# Shaping a minibinder against an XAC2610-related protein

A tryptophan sits on a strand of this target, an XAC2610-related protein from Paraburkholderia, with glutamates and tyrosines nearby. A 73-residue minibinder was modelled with two helices against this surface, and each step altered the running best, initially the starting design. Nothing was measured in a lab: the structures and the effects of all changes were computed.

Target sequence: MRKVTICFVAMLVFHVGGAWCDEVLIKPDISIEGRNLLVKNPKGVEQIISLDHNISLSDVTLESLTFNKFADIKVLDTEGASQKLYKVYLYRPTDGMYVYSKELSDVPCLQVDGKRKELVGACFHESACENWVERYKVTNLGKLSLVEQSGTYCDPTGQTYSYTDKFRNGKKISSTVKPSQ

Starting binder: MTPNEKAVAHLTDAFERKLALIENGMLTAGAAERRLRVALRILLGMEVYTDEFKAELEELVEEKVEEFKEAEQ

Predicted complex (target, then binder):
Amino acid sequence: MRKVTICFVAMLVFHVGGAWCDEVLIKPDISIEGRNLLVKNPKGVEQIISLDHNISLSDVTLESLTFNKFADIKVLDTEGASQKLYKVYLYRPTDGMYVYSKELSDVPCLQVDGKRKELVGACFHESACENWVERYKVTNLGKLSLVEQSGTYCDPTGQTYSYTDKFRNGKKISSTVKPSQ
Amino acid sequence: MTPNEKAVAHLTDAFERKLALIENGMLTAGAAERRLRVALRILLGMEVYTDEFKAELEELVEEKVEEFKEAEQ
């Protein structure tokens, strides 16, 4: 059940003064027992999500990954030298359950760009010269569409380049490469 | 090393790093392909390479992209 957003008793000021009251993200209650994430959704429906390893509350992030008012569950699962993977569980309003998303879980260092309403996969230097970022649009059901990749690369002489490729419907629609020096 | 030998070594190093990530479940084959094709695109823009060698680099990358797909399965 969604919390009522209480914003706007001083309505004239809001058009001039700047920050509006942000809508409250609707979150589950979370507790942890070993490998189990104990979830109580906003409607009071209880769920147990079992991981394959012990977790702590600091491994859990509650944020909207589909850019609506409902928090999803993002659990740090694997951490390498340069990148992180999460197990992602998306809120399904029809029954109040959090559903595993392999597609979002496969995005390295999954982050939210709330301003562009995009998901971002980026966290690591693959090498001293090579970095990359992927940007995705996401549907309400958690389906990803790649919209941009960018990063750096060095040629065999050590010259650094930056690149940006843009995509629409899975097709590359622009490509740029620029030397950095 | 010759410029051609350096180019092959450079692509091979990039391929091996991405293959290792795929094998560890940290990168998809599609993402690895997109990155390796950027490397190819940069090499194909360099004047030091003949058109014949550039064609060899293209063939090499096609072979490596198939290896990414196999490793992901």
């Amino acid at each position: 059940m969604r919390k009522v957003t209480i914003c706007f008793v001083a309505m004239l000021v809001f058009h001039v003064g700047g920050a509006w009251c942000d809508e409250v993200l609707i979150k589950p209650d979370i507790s942890i027992e070993g490998r189990n994430l104990l979830v109580k959704n906003p409607k009071g429906v209880e769920q147990i999500i079992s991981l394959d390893h012990n977790i702590s509350l600091s491994d859990v992030t509650l944020e909207s990954l589909t850019f609506n008012k409902f928090a999803d569950i993002k659990v740090l699962d694997t951490e390498g030298a340069s990148q992180k993977l999460y197990k992602v569980y998306l809120y399904r309003p029809t029954d109040g359950m959090y559903v595993y998303s392999k597609e979002l879980s496969d995005v390295p260092c999954l982050q939210v760009d709330g301003k562009r309403k995009e998901l971002v996969g980026a966290c690591f230097h693959e090498s001293a010269c090579e970095n990359w970022v992927e940007r995705y649009k996401v549907t309400n059901l958690g389906k990803l569409s790649l919209v941009e990749q960018s990063g750096t690369y060095c040629d065999p002489t050590g010259q650094t380049y930056s690149y940006t490729d843009k995509f629409r419907n899975g097709k590359k629609i622009s490509s740029t490469v620029k030397p950095s020096q | 090393m010759t410029p051609n030998e350096k180019a092959v070594a450079h692509l091979t190093d990039a391929f091996e790093r991405k293959l290792a990530l795929i094998e560890n479940g940290m990168l998809t084959a599609g993402a690895a392909e997109r990155r390796l094709r950027v490397a190819l695109r940069i090499l194909l823009g360099m004047e030091v390479y003949t058109d014949e060698f550039k064609a060899e680099l293209e063939e090499l990358v096609e072979e490596k992209v198939e290896e990414f797909k196999e490793a992901e399965q």

Below, residues numbered up to 73 belong to the binder, and higher numbers to the target.

## Step 1: Arg34 and Arg35

Lysine went in place of Arg34 and tyrosine in place of Arg35, on the binder's second helix. Both arginines had formed salt bridges with the target's Glu134 and hydrogen bonds with Gln149. The calculation strongly disfavored the pair, and the binder could not be placed reliably. Losing a positive charge beside Glu134 may have mattered, though neither change was tested alone.

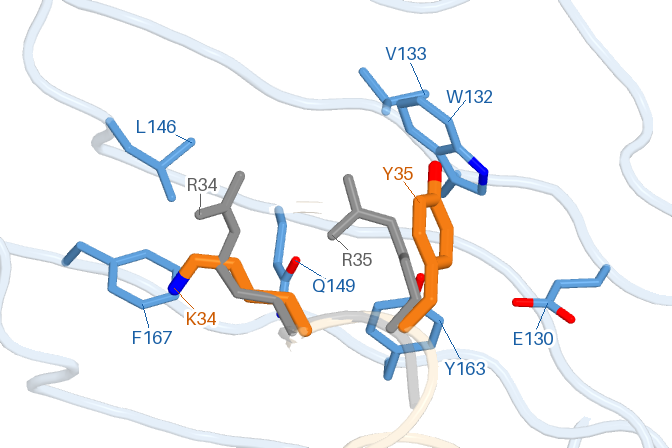
Lysine 34 and tyrosine 35 overlaid on the earlier pose near Trp132 and Gln149, with old side chains gray, new ones orange and target residues blue. Only one of the repeated predictions is pictured each time, with dashes for its possible hydrogen bonds; the discussion ignores those that don't recur across predictions.

## Step 2: Ile42

Valine was tried in place of Ile42, which lay against the target's Tyr153, Tyr161 and Val177 from the second helix. This was expected to hurt. Valine kept the tyrosines and met Asp155 but missed Val177, so it probably filled this hydrophobic patch less well.

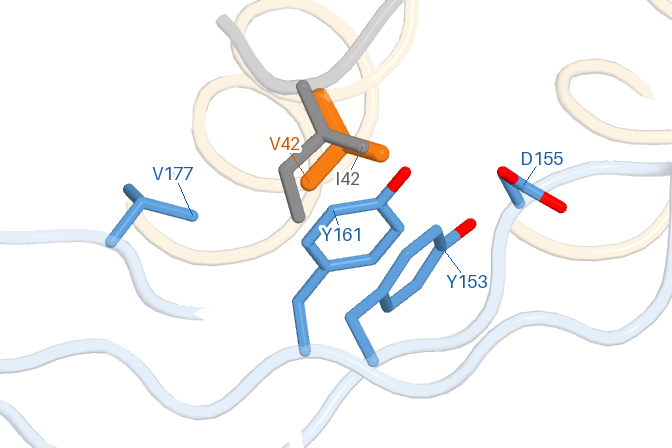
Valine in place of Ile42, with Tyr153, Asp155, Tyr161 and Val177.

## Step 3: Arg17 and Ala39

Asparagine came in place of Arg17, a first-helix salt-bridge partner of Glu126 and Glu130, and glutamine in place of Ala39, which rested on Tyr153. The variant was predicted to bind more weakly. Glutamine still touched Tyr153, but asparagine found no lasting partner, and the binder's Lys18 and Leu21 lost Glu126. Removing a positive charge from this acidic patch is a plausible cause, though not an isolated one.

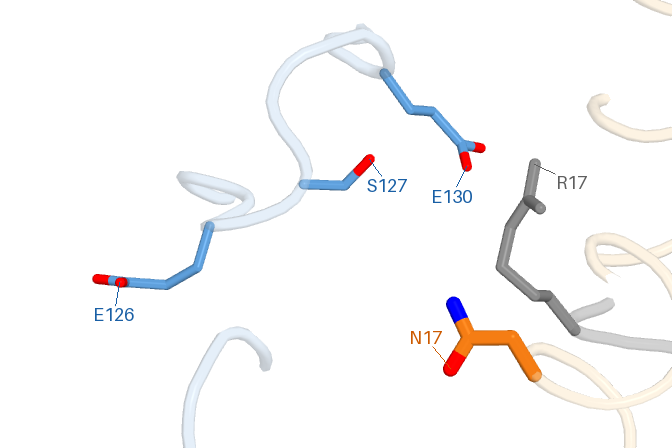
Asparagine in place of Arg17, with Glu126, Ser127 and Glu130.

## Step 4: Ile42

Leucine was put in place of Ile42, against Tyr153, Tyr161 and Val177. The calculation disfavored it. Like valine, it traded Val177 for Asp155, and the binder's Leu27 came off Trp132. Leucine matches isoleucine in size, so shape seems to matter here.

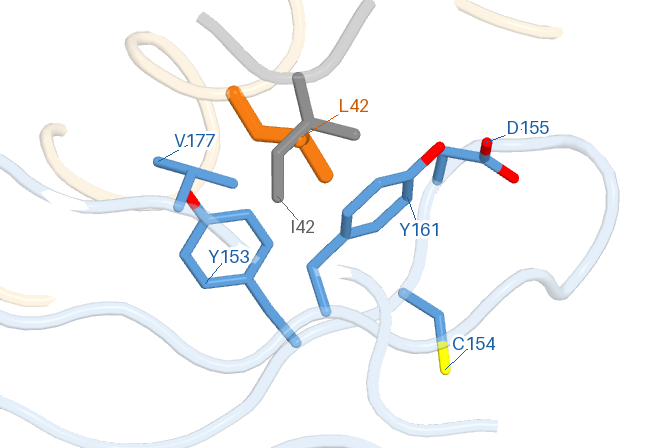
Leucine in place of Ile42, with Tyr153, Asp155, Tyr161 and Val177.

## Step 5: Ala39 and Leu43

This step put glycine in place of Ala39, which touched Tyr153, and lysine in place of Leu43, which leaned on Pro156. Predicted binding was far weaker, and no dependable pose emerged. Glycine can loosen a helix and lysine brings charge to a nonpolar contact, so either could have been responsible.

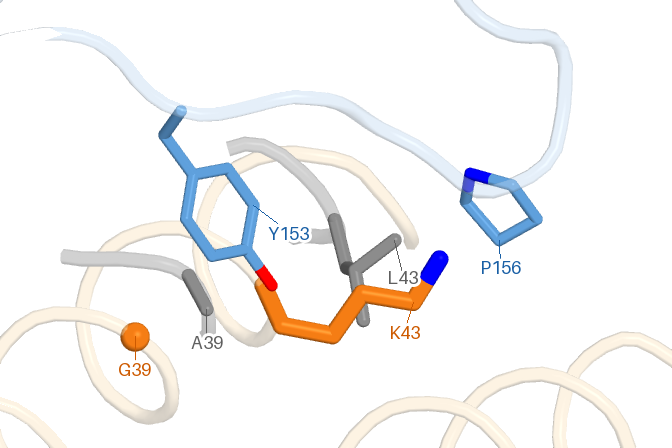
Glycine 39 and lysine 43, with Tyr153 and Pro156.

## Step 6: Ala31

Arginine went in place of Ala31, a second-helix residue that only grazed Glu134. The calculation favored it, making this the running best. Arginine formed a salt bridge with Glu134, hydrogen-bonded to Tyr136 and the backbone of Asp106, and lay against Val107 and Pro108. Its length and charge apparently engaged partners beyond alanine's reach.

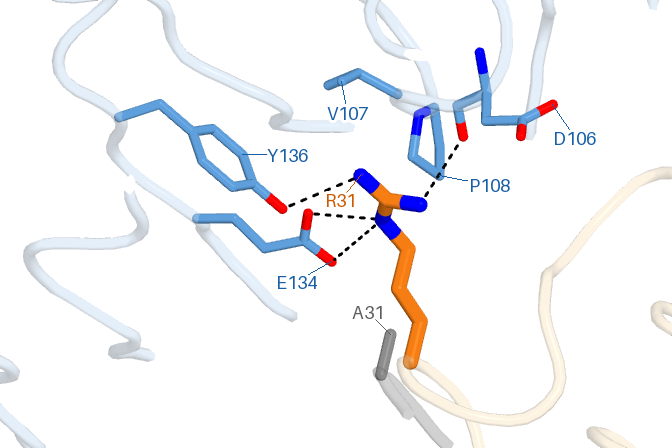
Arginine in place of Ala31, with Asp106, Pro108, Glu134 and Tyr136.

## Step 7: Arg35 and Arg41

Lysine was tried in place of Arg35, which now bridged Glu126 and Glu134 and touched Trp132. With it came glutamine in place of Arg41, which paired with Asp165 and hydrogen-bonded to Ser175 but sat near the positive Lys172. The variant was predicted to bind more tightly, and both changes were carried forward.

Lysine kept Glu134 and Trp132 and hydrogen-bonded to Gln149, while glutamine held on to Ser175. Relief of repulsion from Lys172 may have outweighed the lost salt bridges, but the credit cannot be divided.

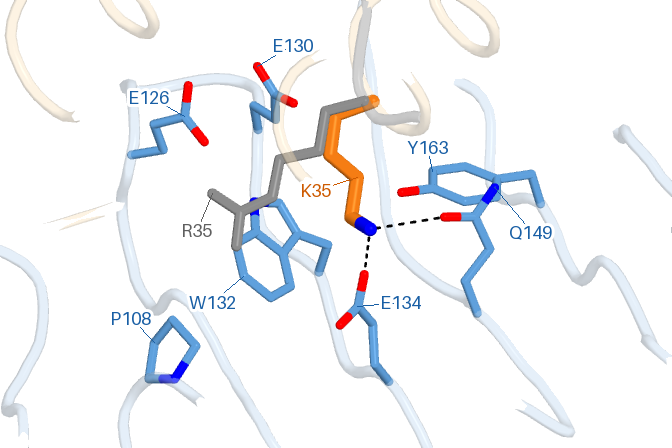
Lysine in place of Arg35, with Glu126, Trp132, Glu134 and Gln149.

## Step 8: Leu21 and Met26

Histidine went in place of Leu21, which touched Glu126, and glutamate in place of Met26, a loop residue lying on Thr78, Gln83 and Leu85. The calculation was indifferent, so the running best stood. Histidine hydrogen-bonded to Glu126, while glutamate only skimmed the target. A gain may have offset a loss, or both positions may be tolerant.

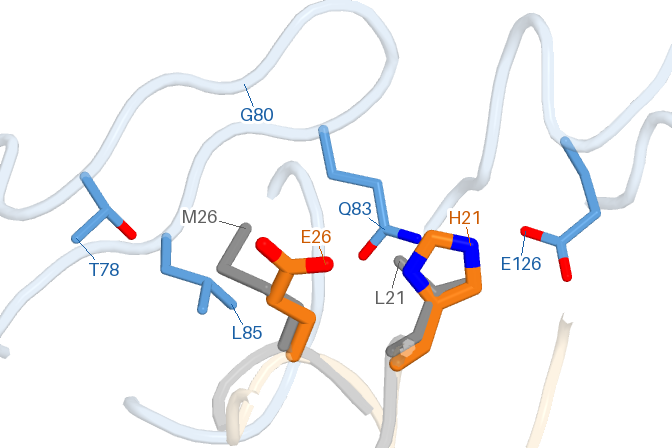
Histidine 21 and glutamate 26, with Thr78, Gln83, Leu85 and Glu126.

## Step 9: Gly25 and Met26

The loop received histidine in place of both Gly25, which brushed Leu85, and Met26, which covered Thr78, Gln83 and Leu85. This was expected to hurt badly. Neither histidine gripped the target, and the binder's Lys35 lost its hydrogen bond to Gln149. Since glutamate had been tolerated at 26, the loop may need glycine's flexibility at 25, though that was not tested separately.

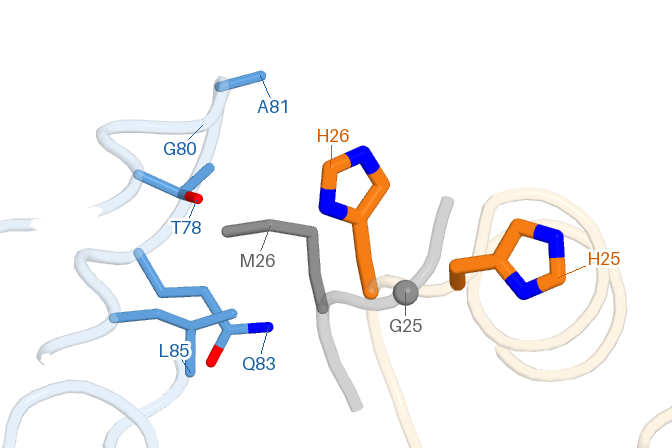
Histidines at 25 and 26, with Gly80, Gln83 and Leu85.

## Step 10: His10

Asparagine came in place of His10, a first-helix residue that hydrogen-bonded to Tyr153 and the backbone of Cys154 and touched Asp155 and Pro156. The change was expected to help and joined the running best. Asparagine kept those hydrogen bonds, a backbone hydrogen bond with Tyr153 appeared, and the binder's Ala14 settled onto that tyrosine. The smaller polar side chain may have let the helix sit closer.

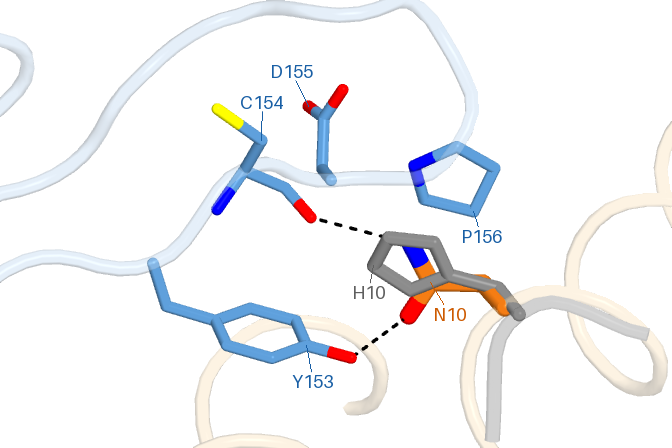
Asparagine in place of His10, with Tyr153, Cys154 and Pro156.

## Step 11: Lys6

Arginine was put in place of Lys6, on the first helix and scarcely touching Pro156. Predicted binding held steady, and the change was not kept. Arginine made the same glancing contact, suggesting a peripheral position.

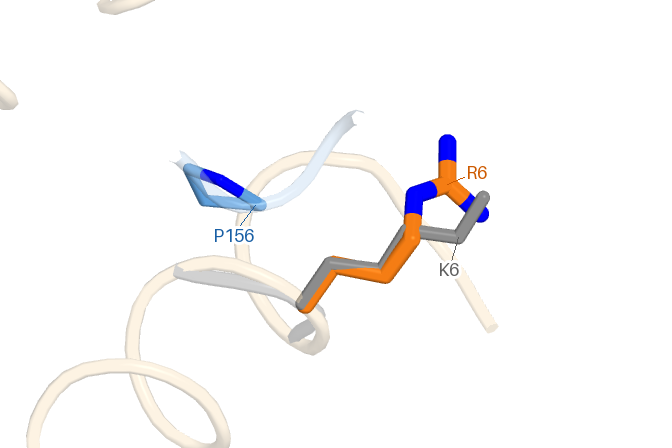
Arginine in place of Lys6, with Pro156.

## Step 12: Leu27

Isoleucine went in place of Leu27, a loop residue resting on Trp132. The calculation showed no real preference, so leucine stayed. Isoleucine also reached Phe124, but either hydrophobic shape seemed adequate.

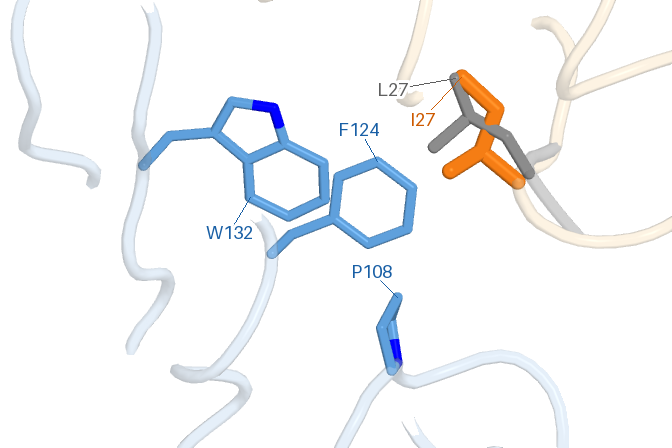
Isoleucine in place of Leu27, with Phe124 and Trp132.

## Step 13: Met26

Leucine was tried in place of Met26, against Thr78, Gln83 and Leu85. It was expected neither to help nor to hurt, and was set aside. Leucine kept Thr78 and Leu85, so the Gln83 contact looked dispensable.

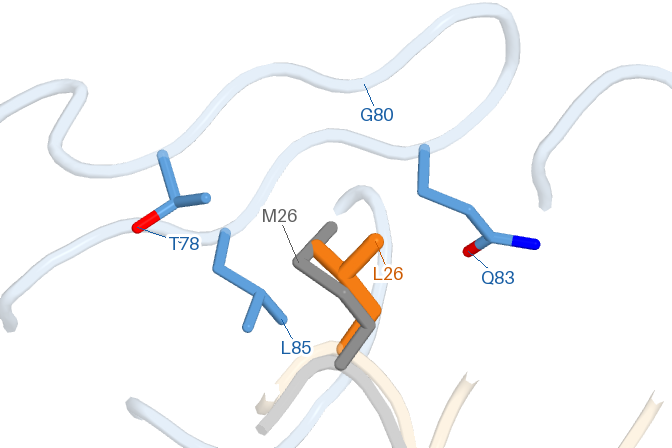
Leucine in place of Met26, with Thr78, Gln83 and Leu85.

## Step 14: Gln41

Threonine came in place of Gln41, the hydrogen-bond partner of Ser175. Predicted binding was about the same, and glutamine remained. Threonine made no stable contact, implying that the bond contributed little. That fits the idea that shedding arginine's charge was what counted here.

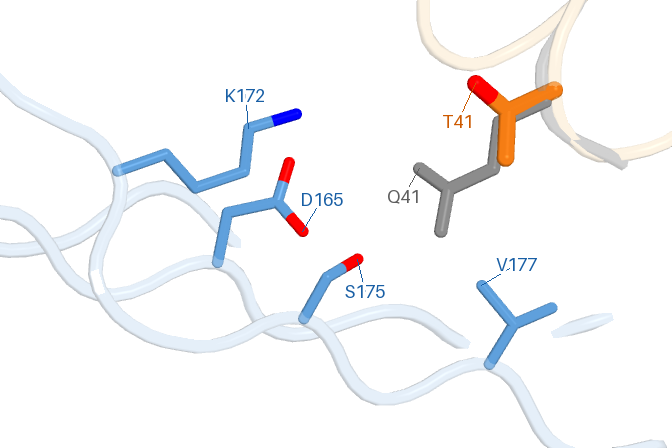
Threonine in place of Gln41, with Asp165, Lys172 and Ser175.

## Step 15: Ala14

Glutamine went in place of Ala14, which sat against Tyr153 from the first helix. The calculation rated it about level, leaving the running best unchanged. Glutamine only brushed Glu130 and Tyr153, and the backbone hydrogen bond between Asn10 and Tyr153 vanished, while Gln41 gained a bond to Lys172. These shifts may have balanced out.

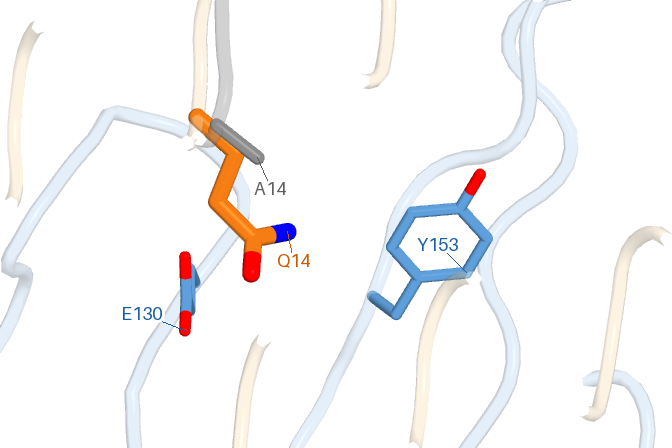
Glutamine in place of Ala14, with Glu130 and Tyr153.

## Step 16: Ala39 and Met46

This step put serine in place of Ala39, beside Tyr153, and glycine in place of Met46, a loop residue lying on Asp155 and Pro156. Little difference was predicted, and neither was adopted. Serine preserved the tyrosine contact while glycine lost touch with the target, suggesting that Met46 added little.

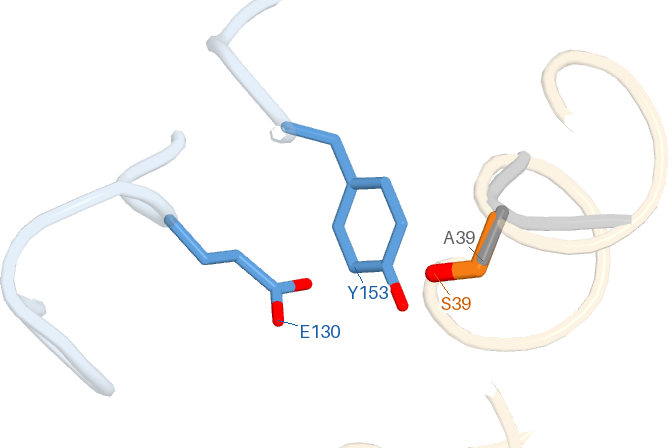
Serine in place of Ala39, with Glu130 and Tyr153.

## Step 17: Asn10 and Lys18

Methionine went in place of Asn10, which hydrogen-bonded to Tyr153 and Cys154, and arginine in place of Lys18, which bridged Glu126 and Glu130. The variant was predicted to bind much more weakly. Methionine still touched Tyr153 but without the hydrogen bonds, and both Arg18 and Arg17 lacked salt bridges to Glu126. The first helix probably suffered at both sites, though the changes were not separated.

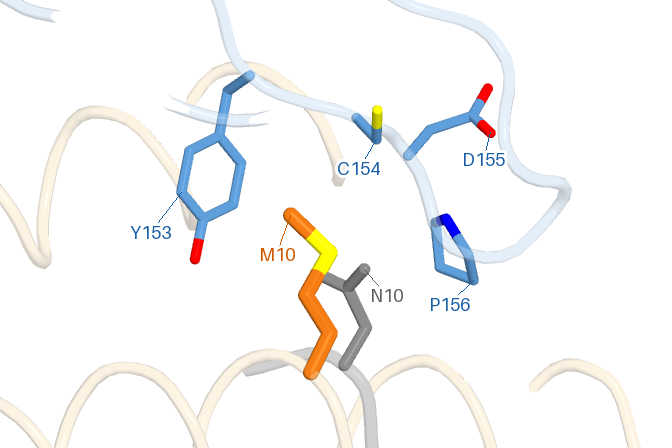
Methionine in place of Asn10, with Tyr153, Cys154 and Pro156.

## Step 18: Leu21

Isoleucine was tried in place of Leu21, at Glu126. The calculation found the two comparable, and leucine stayed. Isoleucine kept Glu126 and added Phe124, which, as in step 12, brought no evident benefit.

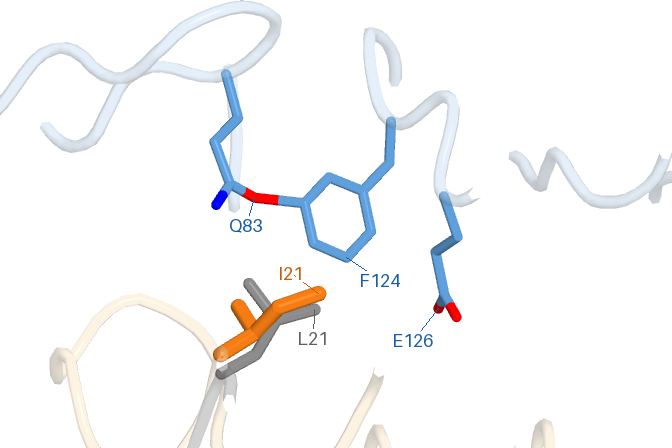
Isoleucine in place of Leu21, with Phe124 and Glu126.

## What the target wants

The overall best came from step 10 and was predicted to bind far more tightly than the start, with a confidently modelled interface. It carried asparagine in place of His10, arginine in place of Ala31, lysine in place of Arg35 and glutamine in place of Arg41.

Final binder: MTPNEKAVANLTDAFERKLALIENGMLTAGRAERKLRVALQILLGMEVYTDEFKAELEELVEEKVEEFKEAEQ

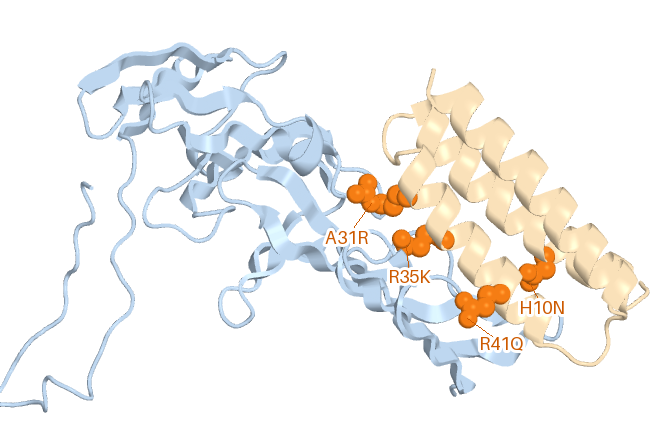
The final complex, with the target pale blue, the binder pale orange and side chains that differ from the start as orange spheres.

The predictions favor long, positive side chains facing the target's glutamates: binder positions 31, 34 and 35 around Glu134, and 17 and 18 at Glu126 and Glu130. Arg31 has the most direct support, having been tested alone. Around Tyr153, they favor a compact hydrogen-bonding residue at 10, alanine or serine at 39 and isoleucine at 42, with leucine at 43 against Pro156. A neutral residue appears to suit 41, near Lys172, while 6, 14, 21, 26, 27 and 46 each tolerated some substitution.

The calculations argue against valine or leucine at 42. Less certainly, because the evidence came from paired changes, they argue against removing the charge at 17 or 35, a nonpolar side chain at 10, glycine at 39, lysine at 43 and a bulky replacement for Gly25.